# Fitting a minibinder to a polyketide cyclase

How does a small helical protein cover a greasy surface while satisfying the polar groups scattered through it? This site on a polyketide cyclase from Actinomycetes mixes aromatic rings, leucines and prolines with asparagines and charged side chains, which are costly to bury without partners.

Target sequence: MILACTPEVAFDYLSDHRAELEWNPKCQSMEKLTDGPVGLGTRYKAKWKGSPYIEMETVAFDRPRSWTMHNGGPLEVTFTCHLEPVQDGTRLDAVFEPTPHGWLRLAFPLFLVMLRRDEKANMGHLARAVRRRAGAAPAS

Starting binder, 67 residues: SYLSKEGAHFYFYKFLRKLLKKKKGNKKELKKIINKFRVNREVFVFLMKDELGSEEEAEKLFDEVMN

The predicted pose of the binder on its target:
Amino acid sequence: MILACTPEVAFDYLSDHRAELEWNPKCQSMEKLTDGPVGLGTRYKAKWKGSPYIEMETVAFDRPRSWTMHNGGPLEVTFTCHLEPVQDGTRLDAVFEPTPHGWLRLAFPLFLVMLRRDEKANMGHLARAVRRRAGAAPAS
Amino acid sequence: SYLSKEGAHFYFYKFLRKLLKKKKGNKKELKKIINKFRVNREVFVFLMKDELGSEEEAEKLFDEVMN
């Protein structure tokens, strides 16, 4: 997606994951656990709708181009954001690499297909819910 | 297409909750699931507190299963 700002502005805002409380309506809590500036090794205690509290850490930090977050636990996730300057602003690309533990490890590709099917069904419900509420804040 | 990190967490933990609830009366099976999925005490309480009635009851069961 395209952001109407420079890569440096986008990076400084988005790489501090406490900003999710402002732009992500599914983010219920985001607490920075480490002292000092946001960067490599910064840790957060996060909660999104339907999740437990999850501890995540910044494991790569290449201002203003990219950063990577990692969490352990039953669903291990590596999440990398890339920023590229373009004519009309900054392009944001996200790479999402989930690794479940347990029995789903062997059938994870099939599990992802099932999640996408369920997400499509939920999109219909979401569209109807948004129409009823009128004026829901745009997602970033 | 778009599969957000919070969406993946949502559906995964929904599935894991169903699995644990199905086995709530079987400590041996609960222990197998907890170990295989690397469920810690806090995650187990989050998943099972409503089924077991309270956080305290979920903590008690986890400690009994893992002890």
């Amino acid at each position: 997606m395209i952001l109407a700002c420079t890569p440096e502005v986008a990076f400084d805002y988005l790489s501090d994951h406490r900003a999710e409380l402002e732009w992500n309506p599914k983010c219920q809590s985001m607490e920075k656990l480490t002292d000092g500036p946001v960067g490599l090794g910064t840790r957060y205690k996060a909660k999104w709708k339907g999740s437990p509290y999850i501890e995540m850490e910044t494991v790569a930090f290449d201002r203003p181009r990219s950063w990577t977050m990692h969490n352990g636990g039953p669903l291990e996730v590596t999440f990398t954001c890339h920023l590229e300057p373009v004519q009309d602003g900054t392009r944001l690309d996200a790479v999402f690499e989930p690794t479940p533990h347990g029995w789903l490890r062997l059938a994870f590709p099939l599990f992802l297909v099932m999640l996408r099917r369920d997400e499509k069904a939920n999109m219909g419900h979401l569209a109807r819910a948004v129409r009823r509420r009128a004026g829901a804040a745009p997602a970033s | 297409s778009y599969l957000s990190k919070e969406g993946a967490h949502f559906y995964f933990y929904k599935f894991l909750r169903k699995l644990l609830k199905k086995k709530k009366g079987n400590k041996k099976e609960l222990k197998k699931i907890i170990n295989k999925f690397r469920v810690n005490r806090e995650v187990f309480v989050f998943l099972m507190k409503d089924e077991l009635g309270s956080e305290e009851e979920a903590e008690k069961l986890f400690d009994e299963v893992m002890n």

All structures and binding effects described here are computed by a prediction model, not measured in a laboratory. Each variant is made from and compared with the current lead, initially the starting binder. Residues belong to the binder unless identified as the target's.

## L3->R + F10->Q

Problem: What happens when hydrophobic residues in the N-terminal loop and helix 1 turn polar?

Solution: With L3->R + F10->Q, predicted affinity falls. Position 3 leaves target F96 for R116 and E119, while Q10 only grazes target G50, where phenylalanine rested. Lost hydrophobic packing may be responsible, at either position.

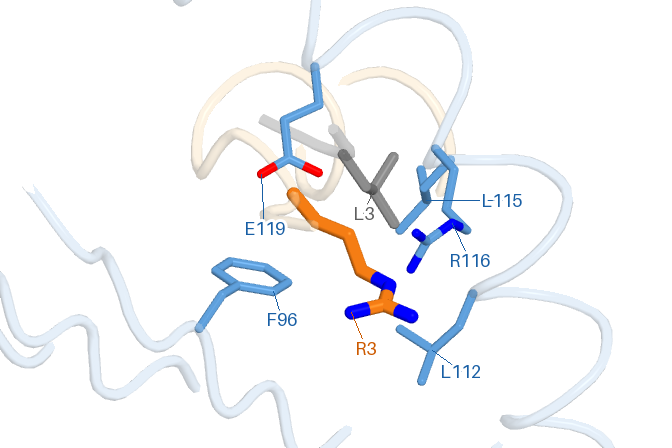
L3->R, with the old side chain gray, the new one orange, and target residues including F96, R116 and E119 blue. These views use one predicted model apiece and draw its polar contacts as dashes; the text follows the consensus of the predictions, so the two can differ.

## F12->I + R38->E

Problem: How does a branched side chain in helix 1 combine with a charge reversal in a loop?

Solution: F12->I + R38->E scores far below the current lead. F12 lay against target P74, L75, P100, L104 and F111, and R38 against target H101. Isoleucine may fill the ring's space poorly, but the model cannot place this variant reliably, and neither mutation is isolated.

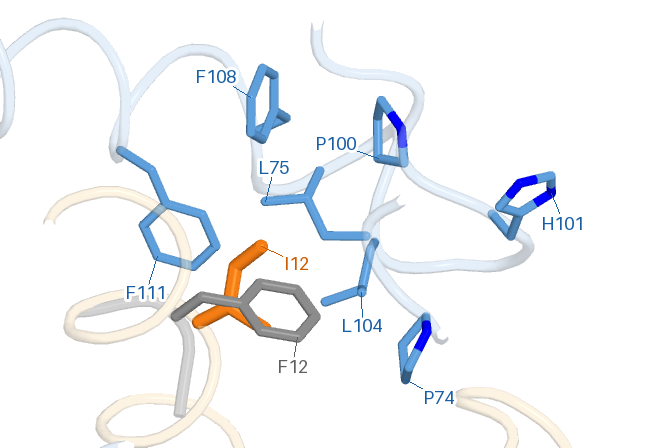
F12->I with target P74, L75, L104 and F111.

## F46->L

Problem: What does exchanging a ring for leucine do in helix 3?

Solution: F46->L is predicted to bind much more weakly. Phenylalanine covered the target loop at G50, S51 and P52, and no dependable arrangement emerges with leucine. A flat face probably suits this stretch of small residues.

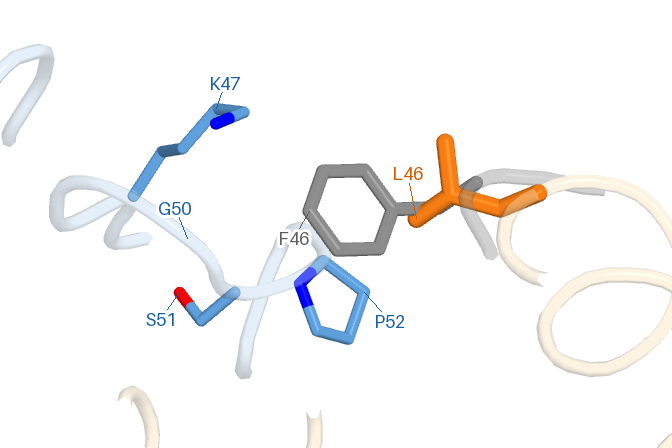
F46->L with target G50, S51 and P52.

## E6->R

Problem: Which charge does this helix 1 position prefer?

Solution: Predicted affinity falls with E6->R. Glutamate hydrogen-bonded to target N24. Arginine instead forms a salt bridge with target E20, while K5 loses its own bridge to that residue. The apparent result is one bridge traded for another, at the cost of a hydrogen bond.

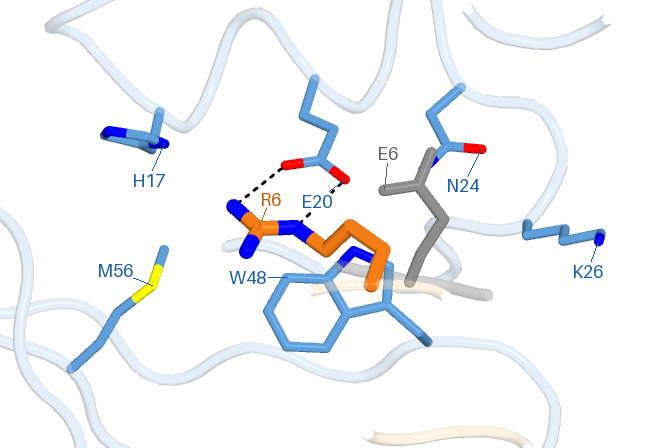
E6->R with target E20, N24 and W48.

## Y13->K

Problem: How does lysine compare with tyrosine in helix 1?

Solution: By the model, Y13->K is far less likely to bind. Tyrosine rested against target P52 and P74, whereas the variant's placement is uncertain. Prolines pair well with aromatic faces, which a flexible, charged chain presumably cannot imitate.

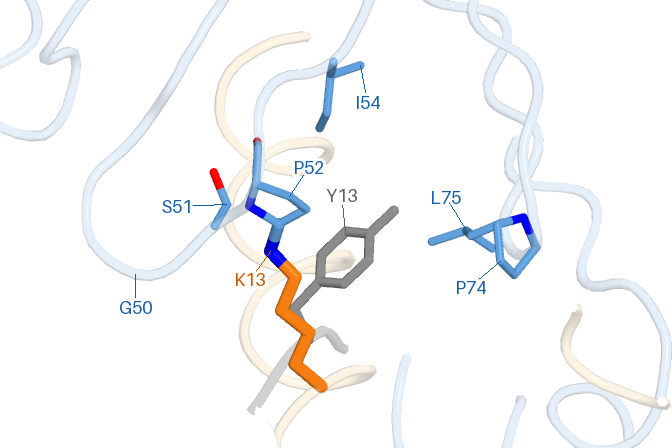
Y13->K with target P52 and P74.

## F15->W

Problem: What follows from enlarging a ring in helix 1?

Solution: Predicted affinity rises, and F15->W becomes the current lead. Contact moves from target L104 to W103, where the broad indole may offer better aromatic packing. Elsewhere, H9 gains a hydrogen bond to target N71, while K36 loses its backbone bond to target G102.

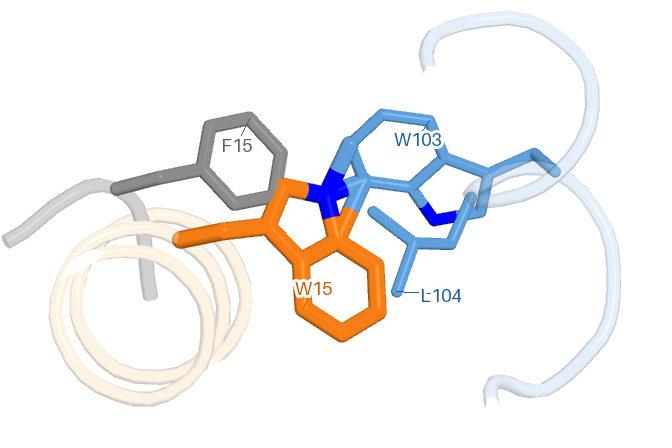
F15->W with target W103 and L104.

## K5->A

Problem: What if a lysine early in helix 1 shrinks to alanine?

Solution: K5->A is predicted to bind more tightly and is carried forward. Alanine keeps contact with target W48 but gives up target F79 and the salt bridge to E20. S4 now hydrogen-bonds to that glutamate, and Y2 reaches target F96 and L115. Removing bulk may let the N-terminus settle.

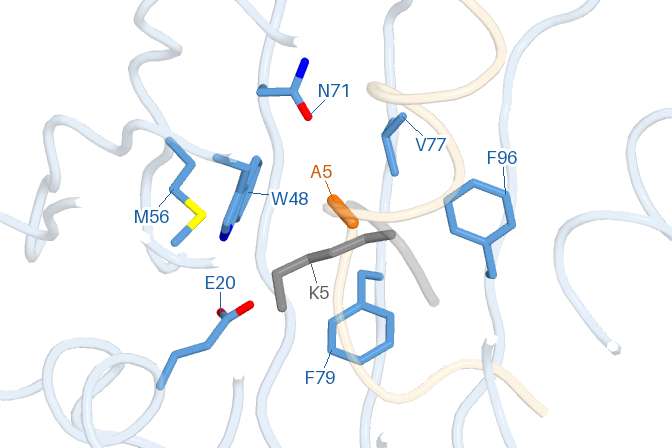
K5->A with target E20, W48 and F79.

## L3->F + F37->Y

Problem: How do an added ring in the N-terminal loop and a hydroxyl in helix 2 fare together?

Solution: L3->F + F37->Y scores above the current lead and replaces it. L3, by now against target W23, N122, M123 and L126, gives way to a ring touching target M1, L92, A94 and E119. Y37 turns packing against target W103 into a hydrogen bond and meets target L104. Y2 also bonds to the backbone of target A94. Either mutation could supply the gain.

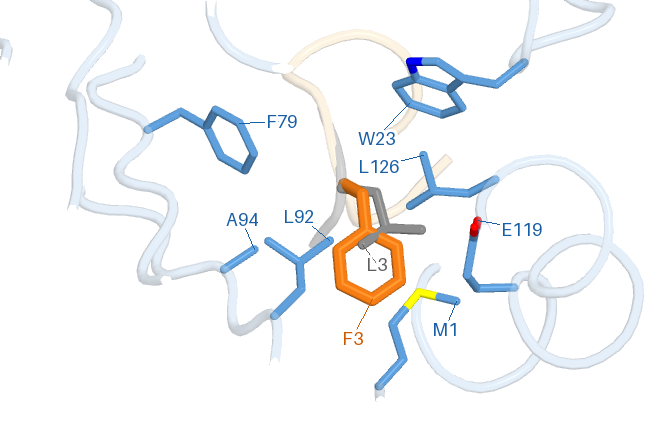
L3->F with target M1, L92, A94 and E119.

## A8->D + H9->V

Problem: What do neighboring aspartate and valine do in helix 1?

Solution: Predicted affinity falls sharply for A8->D + H9->V, which has no reliable placement. A8 touched target F108, while H9 contacted target W48, I54, L75 and V77 and bonded to N71. Both a charge in greasy surroundings and a lost hydrogen bond are plausible costs.

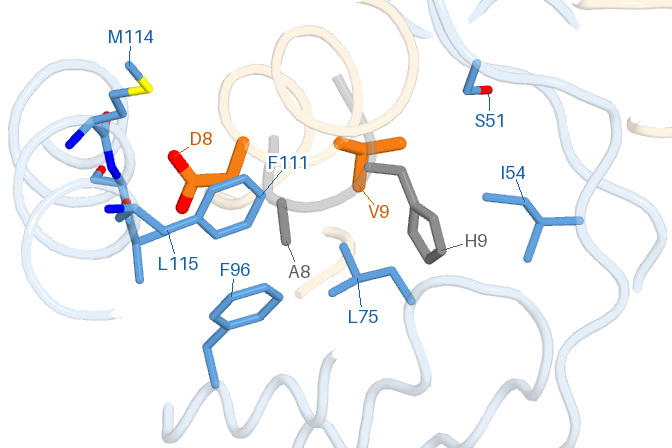
A8->D + H9->V with target I54, L75, F96 and F111.

## H9->Y

Problem: How does a longer polar ring compare with histidine?

Solution: H9->Y is predicted to bind more weakly. Tyrosine retains histidine's partners, including the hydrogen bond to target N71, so local contacts do not explain the drop. Farther away, Y2 loses bonds to target A94 and R116, possibly because the larger ring nudges the binder.

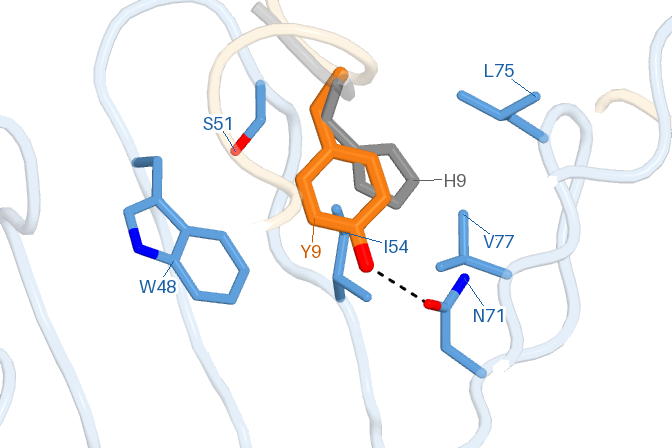
H9->Y with target W48, I54 and N71.

## F12->L + Y13->F

Problem: What happens when two adjacent aromatics in helix 1 are trimmed?

Solution: F12->L + Y13->F is much less likely to bind, by the model, and yields no trustworthy complex. F12 occupied the target patch of P74, L75, L104 and F111, while Y13 met target S51, P52 and P74. Losing a ring seems more disruptive than losing a hydroxyl, although this pair cannot separate them.

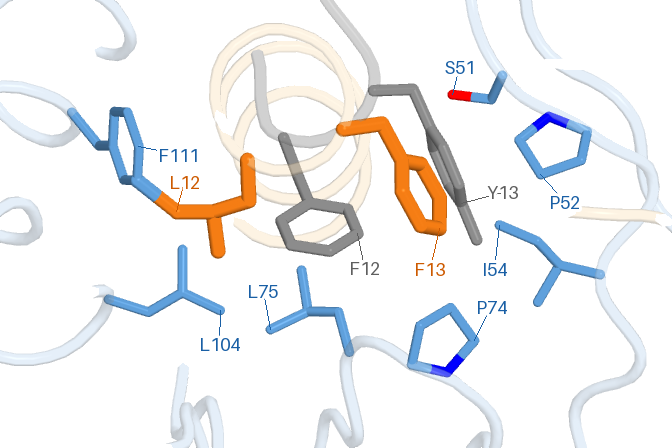
F12->L + Y13->F with target P52, P74, L75 and F111.

## G7->N + A8->L

Problem: What does extra bulk do at two small helix 1 positions?

Solution: G7->N + A8->L scores far below the current lead. Glycine only brushed target L115, and asparagine reaches target D118. Position 8 exchanges target F108 for L75, V77, P98 and L115. Meanwhile, Y2's backbone bond and F3's contact with target A94 disappear, suggesting that the new packing unsettles the N-terminus.

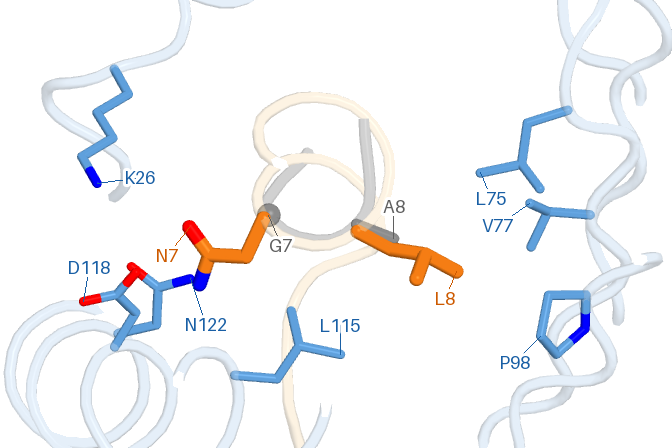
G7->N + A8->L with target L75, V77, L115 and D118.

## Y2->F + Y13->F

Problem: What if tyrosines in the N-terminal loop and helix 1 shed their hydroxyls?

Solution: With Y2->F + Y13->F, predicted affinity falls. F13 keeps tyrosine's contacts. F2 still touches target F96 and L115 but loses the hydrogen bonds to target A94, R116 and E119, making position 2 the likelier, though unproven, cause.

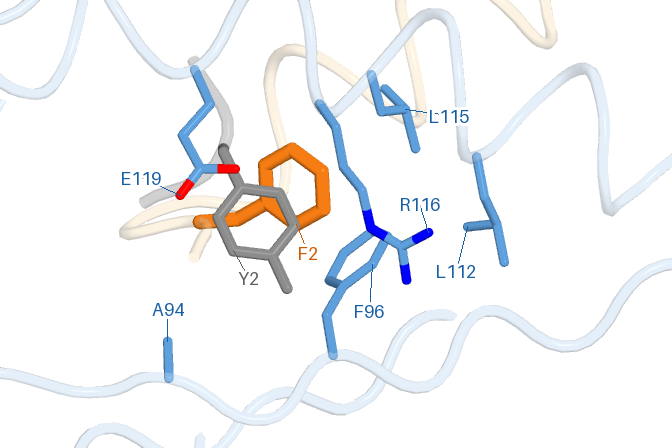
Y2->F with target A94, F96, R116 and E119.

## F46->L

Problem: How does leucine in helix 3 fare now that the current lead has changed?

Solution: F46->L is again predicted to bind far more weakly. Leucine holds onto target P52 but misses G50 and S51, supporting the idea that this loop needs a broad ring. Y2 also loses hydrogen bonds to target A94 and R116.

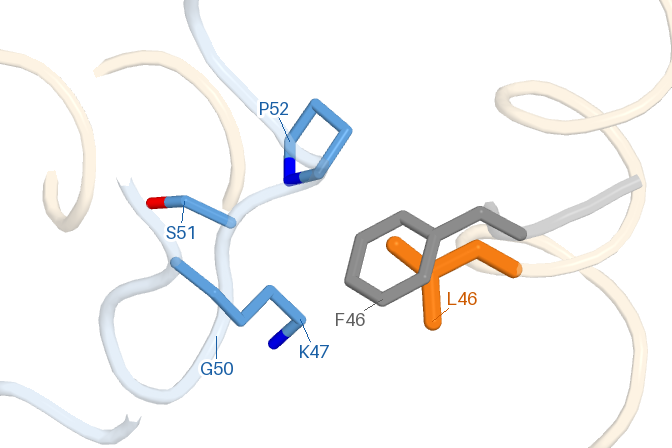
F46->L with target K47, G50, S51 and P52.

## S4->V

Problem: What does a hydrophobic residue do just before helix 1?

Solution: Predicted affinity falls steeply with S4->V. Serine bonded to target E20 and touched W23. Valine cannot make that bond and lies against target F96 and L115 as the binder shifts. The serine may therefore help position the N-terminus.

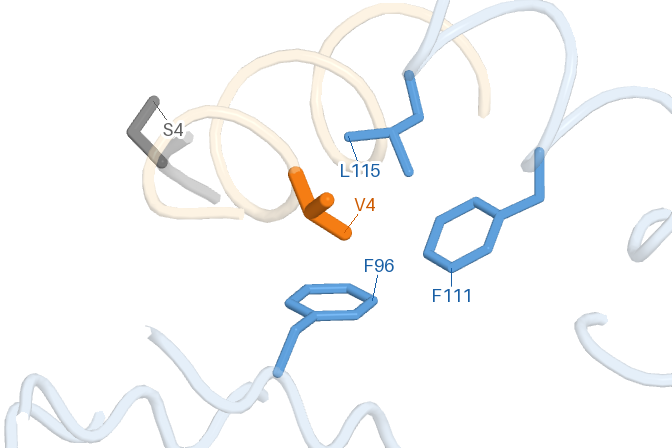
S4->V with target F96, F111 and L115, the old binder superimposed on the new placement.

## Y2->P + F10->Y

Problem: How does proline in the N-terminal loop combine with tyrosine in helix 1?

Solution: Y2->P + F10->Y scores below the current lead. Of Y2's extensive network, proline retains only target F96. Y10 meets target G50 and makes a backbone hydrogen bond to target S51, both of which F10 merely skimmed. The loss at position 2 seems to outweigh these additions.

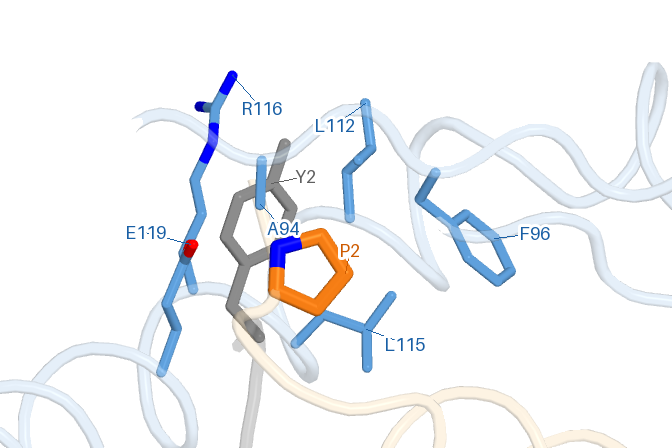
Y2->P with target A94, F96, R116 and E119.

## H9->V

Problem: What does valine at position 9 do on its own?

Solution: H9->V is far less likely to bind, by the model, even without A8->D. No convincing complex forms in the prediction. Valine cannot reproduce histidine's bond to target N71 and is probably too short to span target W48, I54, L75 and V77.

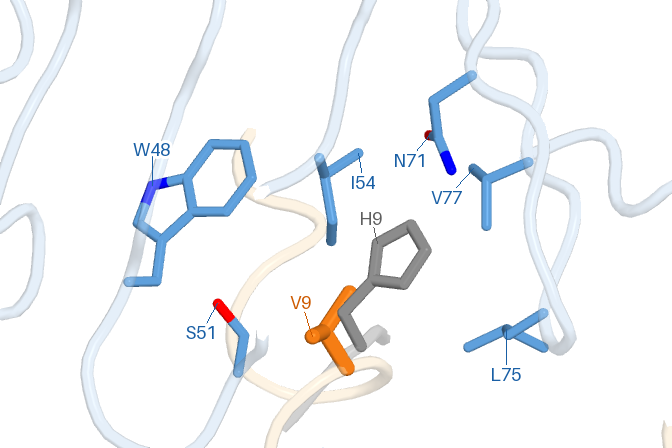
H9->V with target W48, I54, N71 and V77.

## What the target asks of a binder

The best design carries L3->F + K5->A + F15->W + F37->Y. It is predicted to bind much more tightly than the starting binder, with a confidently modelled interface.

Final sequence: SYFSAEGAHFYFYKWLRKLLKKKKGNKKELKKIINKYRVNREVFVFLMKDELGSEEEAEKLFDEVMN

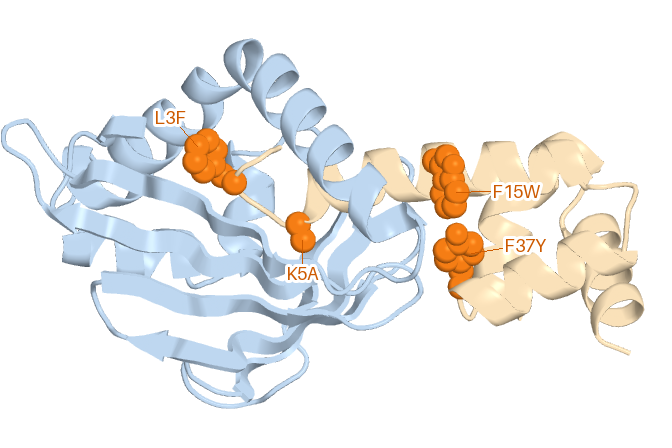
The final complex, with the target pale blue, the binder pale orange and the mutated side chains as orange spheres.

The predictions favor an N-terminal loop that combines packing with hydrogen bonds: Y2 against target A94, R116 and E119, F3 beside target L92, and S4 paired with target E20. In helix 1, they favor small residues at 5 and probably 7 and 8, glutamate at 6 for target N24, and histidine at 9 for target N71.

Aromatic faces carry much of the remaining modelled interface: F12 on the hydrophobic patch, Y13 and F46 around target P52, and W15 and Y37 at target W103. The preferences at 2, 3, 7, 8, 12 and 37 rest on paired mutations and are less certain.

The predictions argue against replacing these rings with aliphatic or charged chains, stripping hydroxyls from the N-terminal loop, or crowding the start of helix 1. A new contact is worth weighing against the hydrogen bonds it may displace elsewhere.